# Fitting a nanobody to a plasmid stabilization protein

A surface that mixes exposed hydrocarbon with charged groups poses a chemical problem. A binder must cover the nonpolar part, yet any charge or hydrogen-bonding group that it shields from water needs a new partner. The site considered here, on a plasmid stabilization protein from candidate phyla bacteria, was a largely helical surface of this kind, with a phenylalanine set among basic, acidic and neutral polar side chains.

Target sequence: MQIRYHKNFEKHFRLLPEKLKQKTKFIIARFIQEPTHSSLRNHPLTGRLKGKRAISVTGNLRIIFEEYNNYVIVLMLDIGTHNQIY

Starting nanobody (VHH) sequence: QVQLVESGGGLVQAGGSLRLSCAASGFTISTYIIYWYRQAPGKEREWVAAINAADGLTEYADSVKGRFTISRDNAKNTVYLQMNSLKPEDTAVYYCYVYRGRKYWGQGTQVTVSA

A model of the two together, with the target as the first chain:
Amino acid sequence: MQIRYHKNFEKHFRLLPEKLKQKTKFIIARFIQEPTHSSLRNHPLTGRLKGKRAISVTGNLRIIFEEYNNYVIVLMLDIGTHNQIY
Amino acid sequence: QVQLVESGGGLVQAGGSLRLSCAASGFTISTYIIYWYRQAPGKEREWVAAINAADGLTEYADSVKGRFTISRDNAKNTVYLQMNSLKPEDTAVYYCYVYRGRKYWGQGTQVTVSA
Repeated sequence: MQIRYHKNFEKHFRLLPEKLKQKTKFIIARFIQEPTHSSLRNHPLTGRLKGKRAISVTGNLRIIFEEYNNYVIVLMLDIGTHNQIY
Repeated sequence: QVQLVESGGGLVQAGGSLRLSCAASGFTISTYIIYWYRQAPGKEREWVAAINAADGLTEYADSVKGRFTISRDNAKNTVYLQMNSLKPEDTAVYYCYVYRGRKYWGQGTQVTVSA
């Protein structure tokens, strides 16, 4: 798996409180090891976000990403709450 | 060959404590997230706790927060689950789990908490 981070993801990650940065790092490590782990709630998005996917960091905090060739390449597009992303 | 072997289960009264061990072989735990799951009779297997052995960061299910502590000893290639303030609803078979290209489960160890 090769992960690339969009500048929007990097910008919004840097703005997170330290506890949420640590939680996000754990979730990314889980995703790298097992992208389909049930706790990630990995699911496709619809509407204007069709073709993108989401995983959960907390009940409210999401990572939006694209994956190619069964997770060979992953682009982390953004991180934020439901209102910030949708 | 990847193998996980749980131990330390037993019968204990409510309010008591047990420490479970998960000995890993065939891989080095130090770069993996290792999980404890449990399965009570007639129920689906559920997640209990996780540790990233690389940095020691942990996660817990809400039902066990403050009572259970997951830890690791990378030198012994072993993960532990310290279970305190045990309740009858903690009665289950406890499994160690890792994903390493595929899913690996231990054989499980029975924990029984009497009222």

Residues are numbered sequentially along each chain, not by an antibody scheme. All structures were modeled, and every binding outcome was a prediction drawn from them rather than a measurement.

In the starting model, the nanobody's I33, A50, N52, L57 and E59 gathered around target F26. Its Y35 and E59 engaged target R30, while its Y32, Y37, Y97 and Y99 met the stretch from target Q33 to H37. Each round made one substitution in the working design, the best design found up to that point.

## Round 1: Y32L

There was reason to expect that Y32L made binding stronger. In CDR1, tyrosine had rested against target Q33, and leucine did the same, so the contacts did not explain the gain. The aromatic ring and hydroxyl appeared dispensable here, and L32 entered the working design.

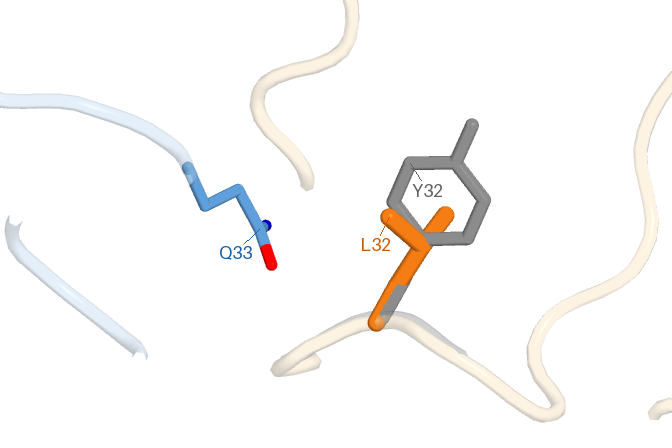
Y32L beside target Q33, with the old side chain gray, the new one orange and the target residue blue. In every panel, a dashed line is a polar contact in that particular model; the discussion ignores those that don't recur across predictions.

## Round 2: Y99L

Grafting Y99L onto the working design greatly loosened its predicted grip. Y99, in CDR3, had lain against target E34 and formed a backbone hydrogen bond with target Q33. With leucine, the nanobody could not be placed reliably on the target. A purely aliphatic side chain may have been a poor neighbor for the glutamate, and tyrosine was retained.

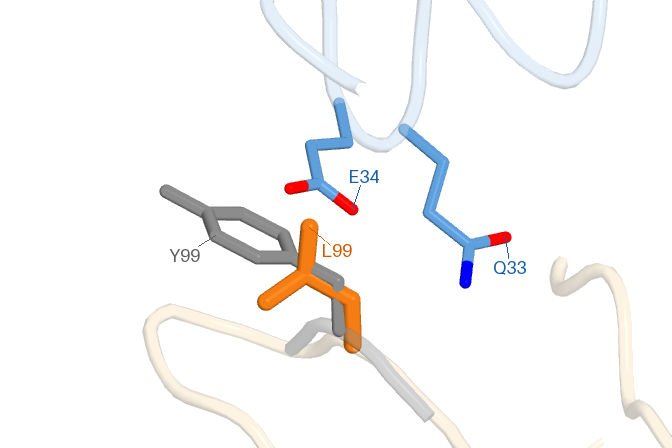
Y99L with target Q33 and E34.

## Round 3: Y35R

When Y35R was introduced, modeled binding declined sharply. This CDR1 tyrosine had hydrogen-bonded to target R30 and leaned on target H37, whereas the variant had no dependable binding arrangement. Arginine would have brought a positive charge close to that of target R30, making repulsion a plausible cause. The substitution was discarded.

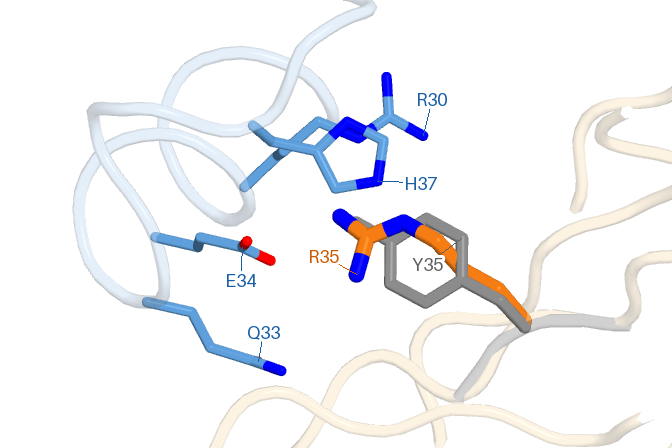
Y35R laid onto the earlier design's pose, with target R30, Q33, E34 and H37.

## Round 4: L57Y

In terms of predicted binding, L57Y was an improvement over the working design. Leucine at this CDR2 position had touched target F26. Tyrosine preserved that contact and also reached target Q22, one helical turn away. Its longer, flatter side chain probably covered more of the helix while offering the phenylalanine an aromatic partner. The working design became Y32L/L57Y.

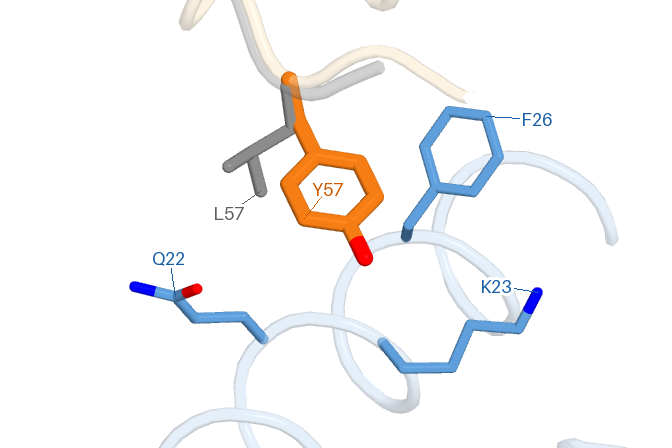
L57Y with target Q22, K23 and F26.

## Round 5: E59Y

With E59Y, binding was likely to be much poorer. The CDR2 glutamate had packed against target K23 and F26 and formed salt bridges with target K23 and R30. The tyrosine variant yielded no trustworthy complex, perhaps because a bulky neutral ring could not balance those positive charges. E59 stayed.

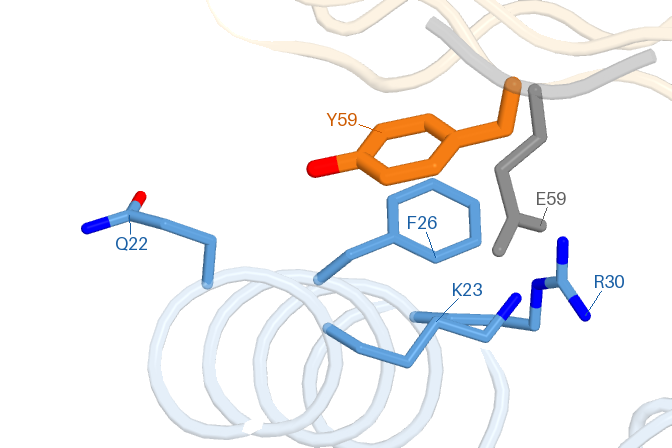
E59Y with target Q22, K23, F26 and R30.

## Round 6: Y97F

Computed affinity after Y97F stood far below that of the working design. Y97, in CDR3, had hydrogen-bonded to target E34, and the variant's position on the target was uncertain. Because phenylalanine is tyrosine without the hydroxyl, the result suggested that donating a hydrogen bond to the carboxylate mattered greatly. Y97 was kept.

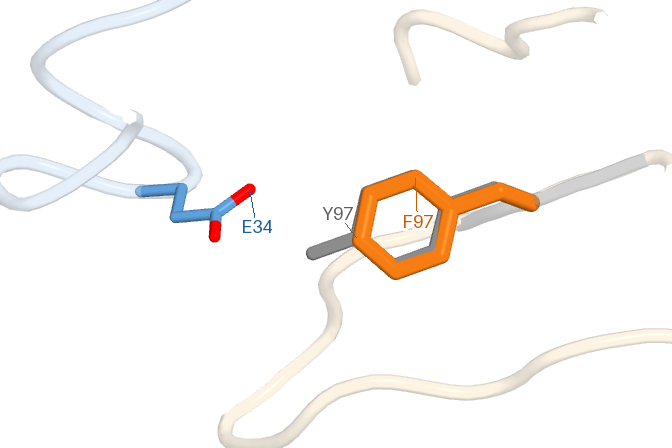
Y97F laid onto the earlier design's pose, with target E34.

## Round 7: Y99L

Tried again, now alongside Y57, Y99L was expected to make binding much weaker. The tyrosine had still contacted target E34 and made its backbone bond to target Q33, and leucine again left no credible docking. The gain in CDR2 apparently could not offset this change in CDR3, which was rejected.

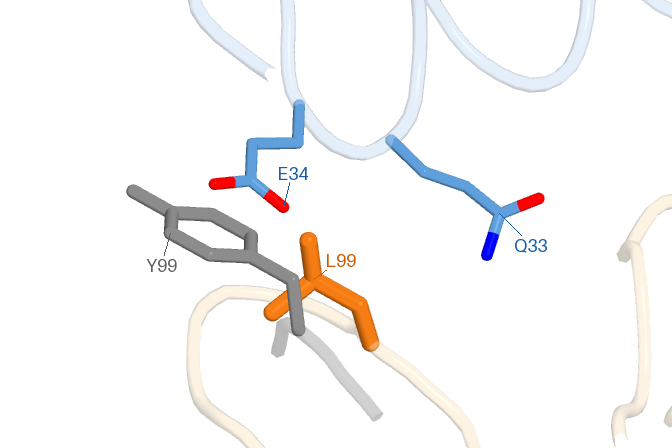
Y99L with target Q33 and E34.

## Round 8: A54G

Adding A54G to the working design left its modeled grip about the same. Neither alanine nor glycine at this CDR2 position made a lasting contact with the target, so removing the methyl group presumably cost the interface little. With no clear benefit from the change, A54 remained.

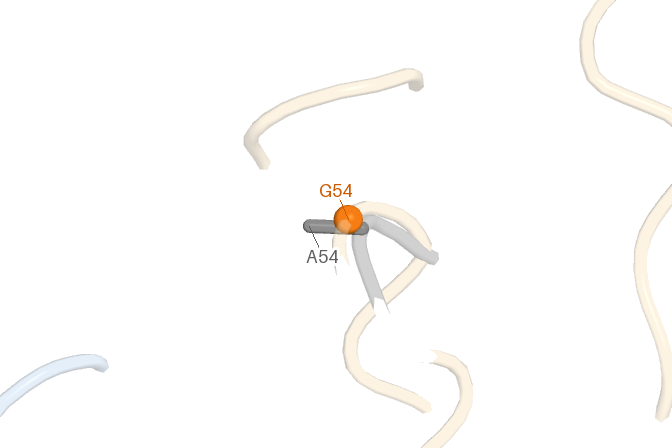
A54G, with no target residue close enough to be drawn.

## Round 9: Y99N

When Y99N was introduced, predicted binding declined. Asparagine maintained both the backbone hydrogen bond to target Q33 and the packing against target E34, and it added a hydrogen bond to that glutamate. Its polarity may explain why it was better tolerated than leucine. A new hydrogen bond must compete with water, however, and this one seemingly did not repay the loss of the broad ring. Y99 stayed in place.

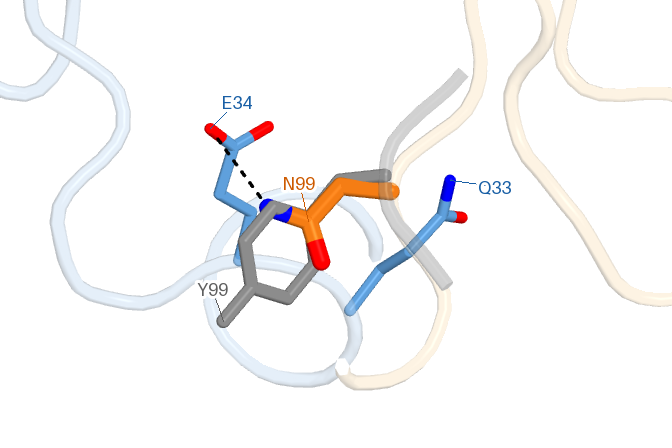
Y99N with target Q33 and E34.

## Round 10: Y35H

In computed binding, Y35H was a large step backward. Where tyrosine had hydrogen-bonded to target R30 and rested on target H37, histidine only grazed them. The salt bridge from binder E59 to target R30 also disappeared. The shorter, mostly neutral imidazole probably left the arginine without an adequate partner, and it was not adopted.

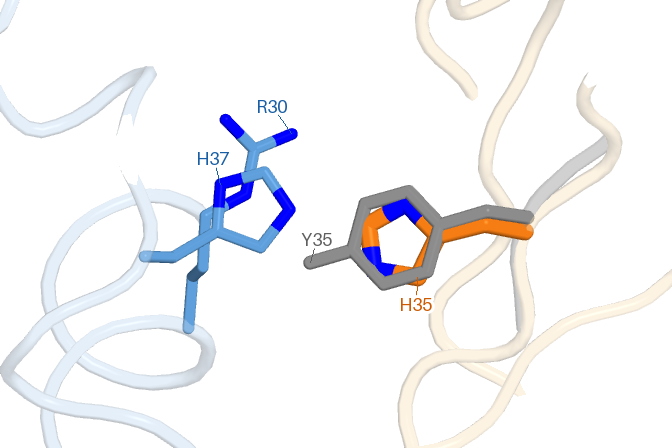
Y35H with target R30 and H37.

## Round 11: Y57P

If Y57P was made, binding was likely to be far poorer. Tyrosine had spanned target Q22 and F26, but no convincing complex emerged with proline. Proline lacks that reach and restricts the backbone, and either property could have disturbed the fit of CDR2. The working design kept Y57.

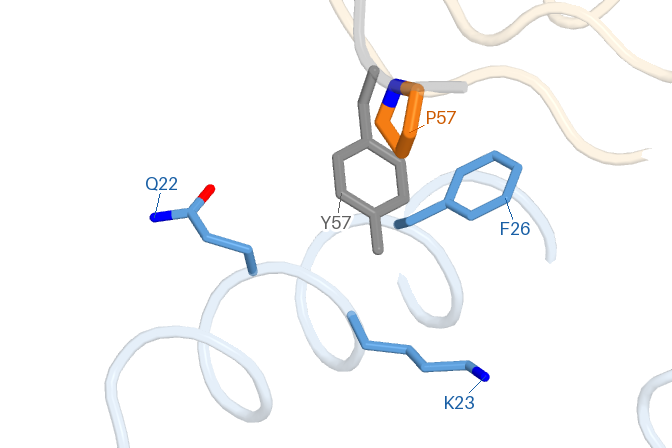
Y57P with target Q22, K23 and F26.

## Round 12: Y99I

Predicted affinity after Y99I fell far below that of the working design. Tyrosine's contacts with target Q33 and E34 gave way to an unresolved binding mode. Isoleucine thus behaved like leucine despite branching at a different carbon, supporting the inference that aliphatic side chains suited this polar spot poorly. It was set aside.

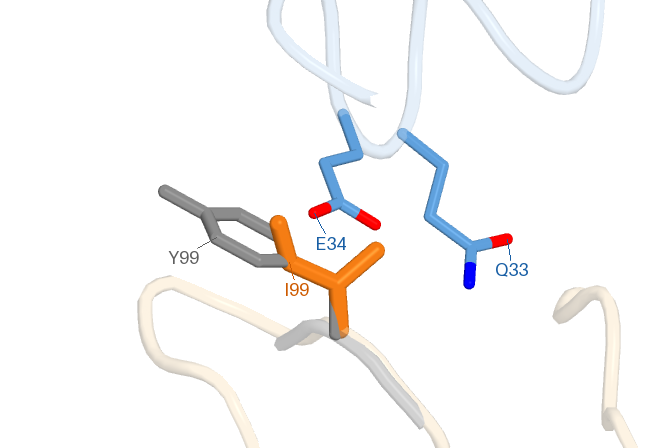
Y99I laid onto the earlier design's pose, with target Q33 and E34.

## Round 13: Y35D

There was reason to expect stronger binding from Y35D. Tyrosine's hydrogen bond to target R30 and contact with target H37 were replaced by a salt bridge from aspartate to R30. Elsewhere, binder E59 lost its own salt bridge to that arginine, and binder Y97 gained packing against target E34.

Charge complementarity offered a consistent reading of binder position 35: arginine would oppose target R30, histidine scarcely reached it, tyrosine supplied a neutral partner, and aspartate supplied a countercharge. Both Y35H and Y35D cost the bridge from binder E59, but only aspartate replaced it. D35 joined L32 and Y57 in the working design.

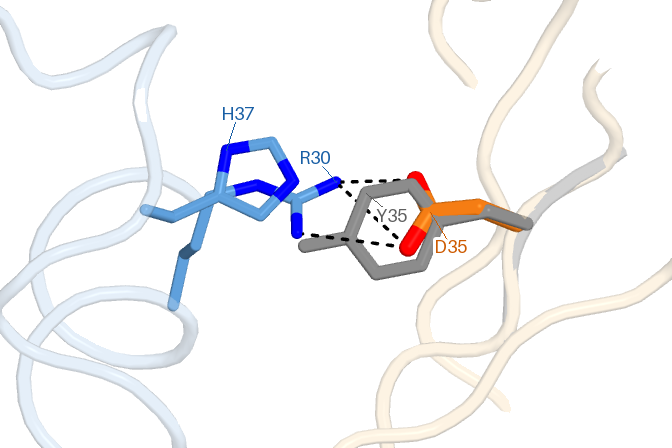
Y35D with target R30 and H37.

## Round 14: E59F

Grafting E59F onto the working design loosened its predicted grip. By this stage, the glutamate's only steady contact was with target F26. Phenylalanine lay against target K23 instead, and binder Y97 lost its packing on target E34. The penalty was milder than for E59Y, possibly because binder D35 now paired with target R30, although both the side chain and the background differed between those rounds. E59 was retained.

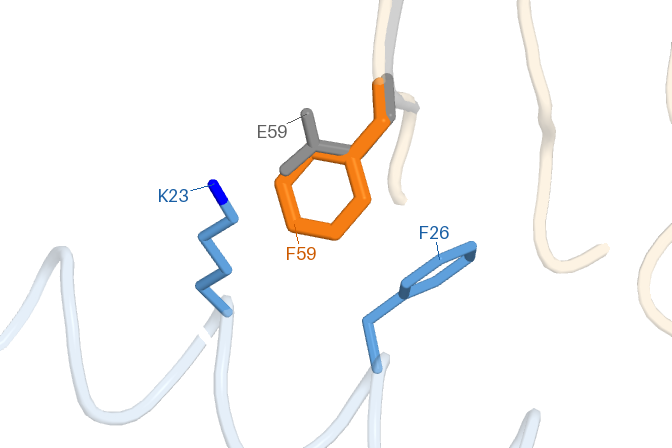
E59F with target K23 and F26.

## Round 15: Y97F

When Y97F was introduced into the design carrying D35, modeled binding declined steeply. Tyrosine had both hydrogen-bonded to and packed against target E34, whereas phenylalanine held no persistent contact. The hydrogen bond from the binder's framework residue Y37 to target H37 was lost too, suggesting that the Y97 hydroxyl helped seat this whole side of the interface. The substitution was again rejected.

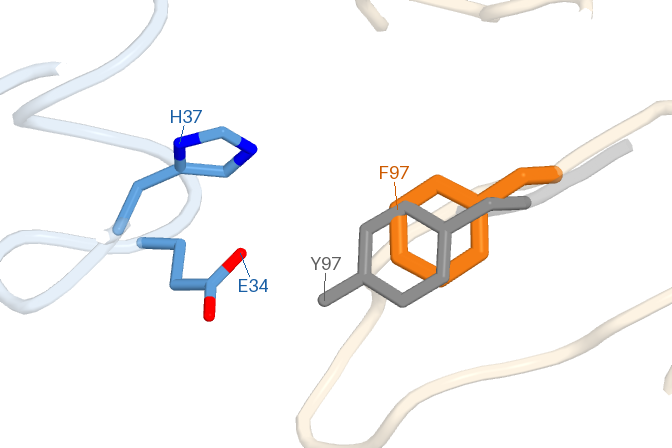
Y97F with target E34 and H37.

## Round 16: N52V

In terms of expected binding, N52V was a step backward. Asparagine and valine at this CDR2 position both touched target F26, so the contacts left the loss unexplained. Greater hydrophobicity beside the ring was not enough to help, and N52 was kept.

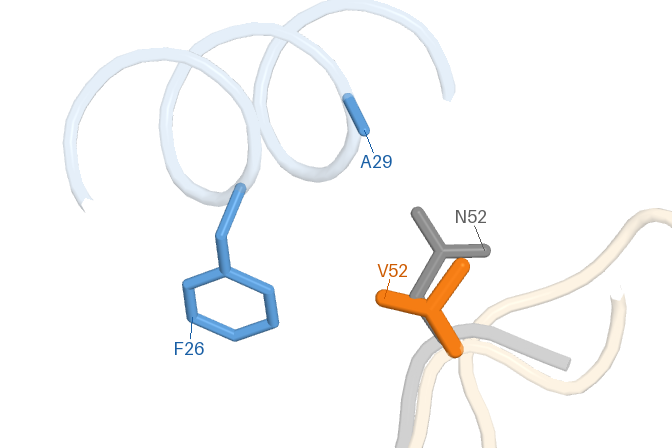
N52V with target F26 and A29.

## The final design: Y32L/Y35D/L57Y

The best design overall carried Y32L/Y35D/L57Y. It was predicted to bind far better than the starting nanobody, and its interface was modeled with confidence.

Final sequence: QVQLVESGGGLVQAGGSLRLSCAASGFTISTLIIDWYRQAPGKEREWVAAINAADGYTEYADSVKGRFTISRDNAKNTVYLQMNSLKPEDTAVYYCYVYRGRKYWGQGTQVTVSA

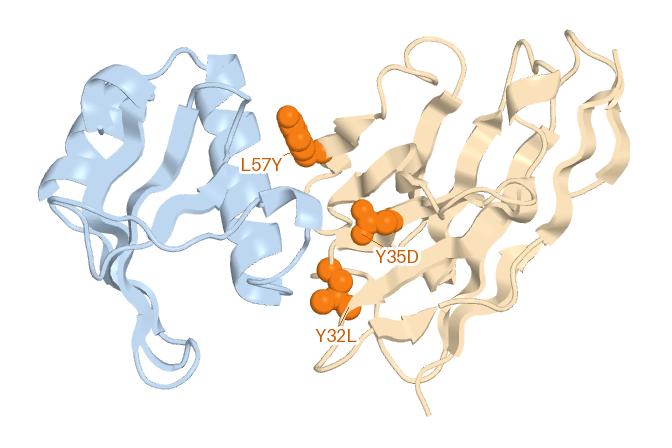
The whole final complex, with the target pale blue, the binder pale orange and the side chains that differ from the start as orange spheres.

On the target's helix, the predictions favored covering F26 and giving R30 an acidic partner. Binder I33, N52, Y57 and E59 surrounded the phenylalanine, with tyrosine at 57 extending to target Q22, while aspartate at binder position 35 supplied the countercharge. Binder I33 also touched target A29 and R30 and made a backbone hydrogen bond to target Q33, but it was never varied.

At the end of the helix and in the following loop, the predictions favored leucine at binder position 32 against target Q33, a hydroxyl-bearing tyrosine at 97 for target E34, and a tyrosine at 99 lying across both target residues. Binder Y37, also never varied, contributed a hydrogen bond to target H37.

The binder substitutions to avoid, by the same predictions, were arginine or histidine at 35, proline at 57, tyrosine at 59, phenylalanine at 97, and leucine or isoleucine at 99. Valine at 52, phenylalanine at 59 and asparagine at 99 carried smaller but clear predicted costs.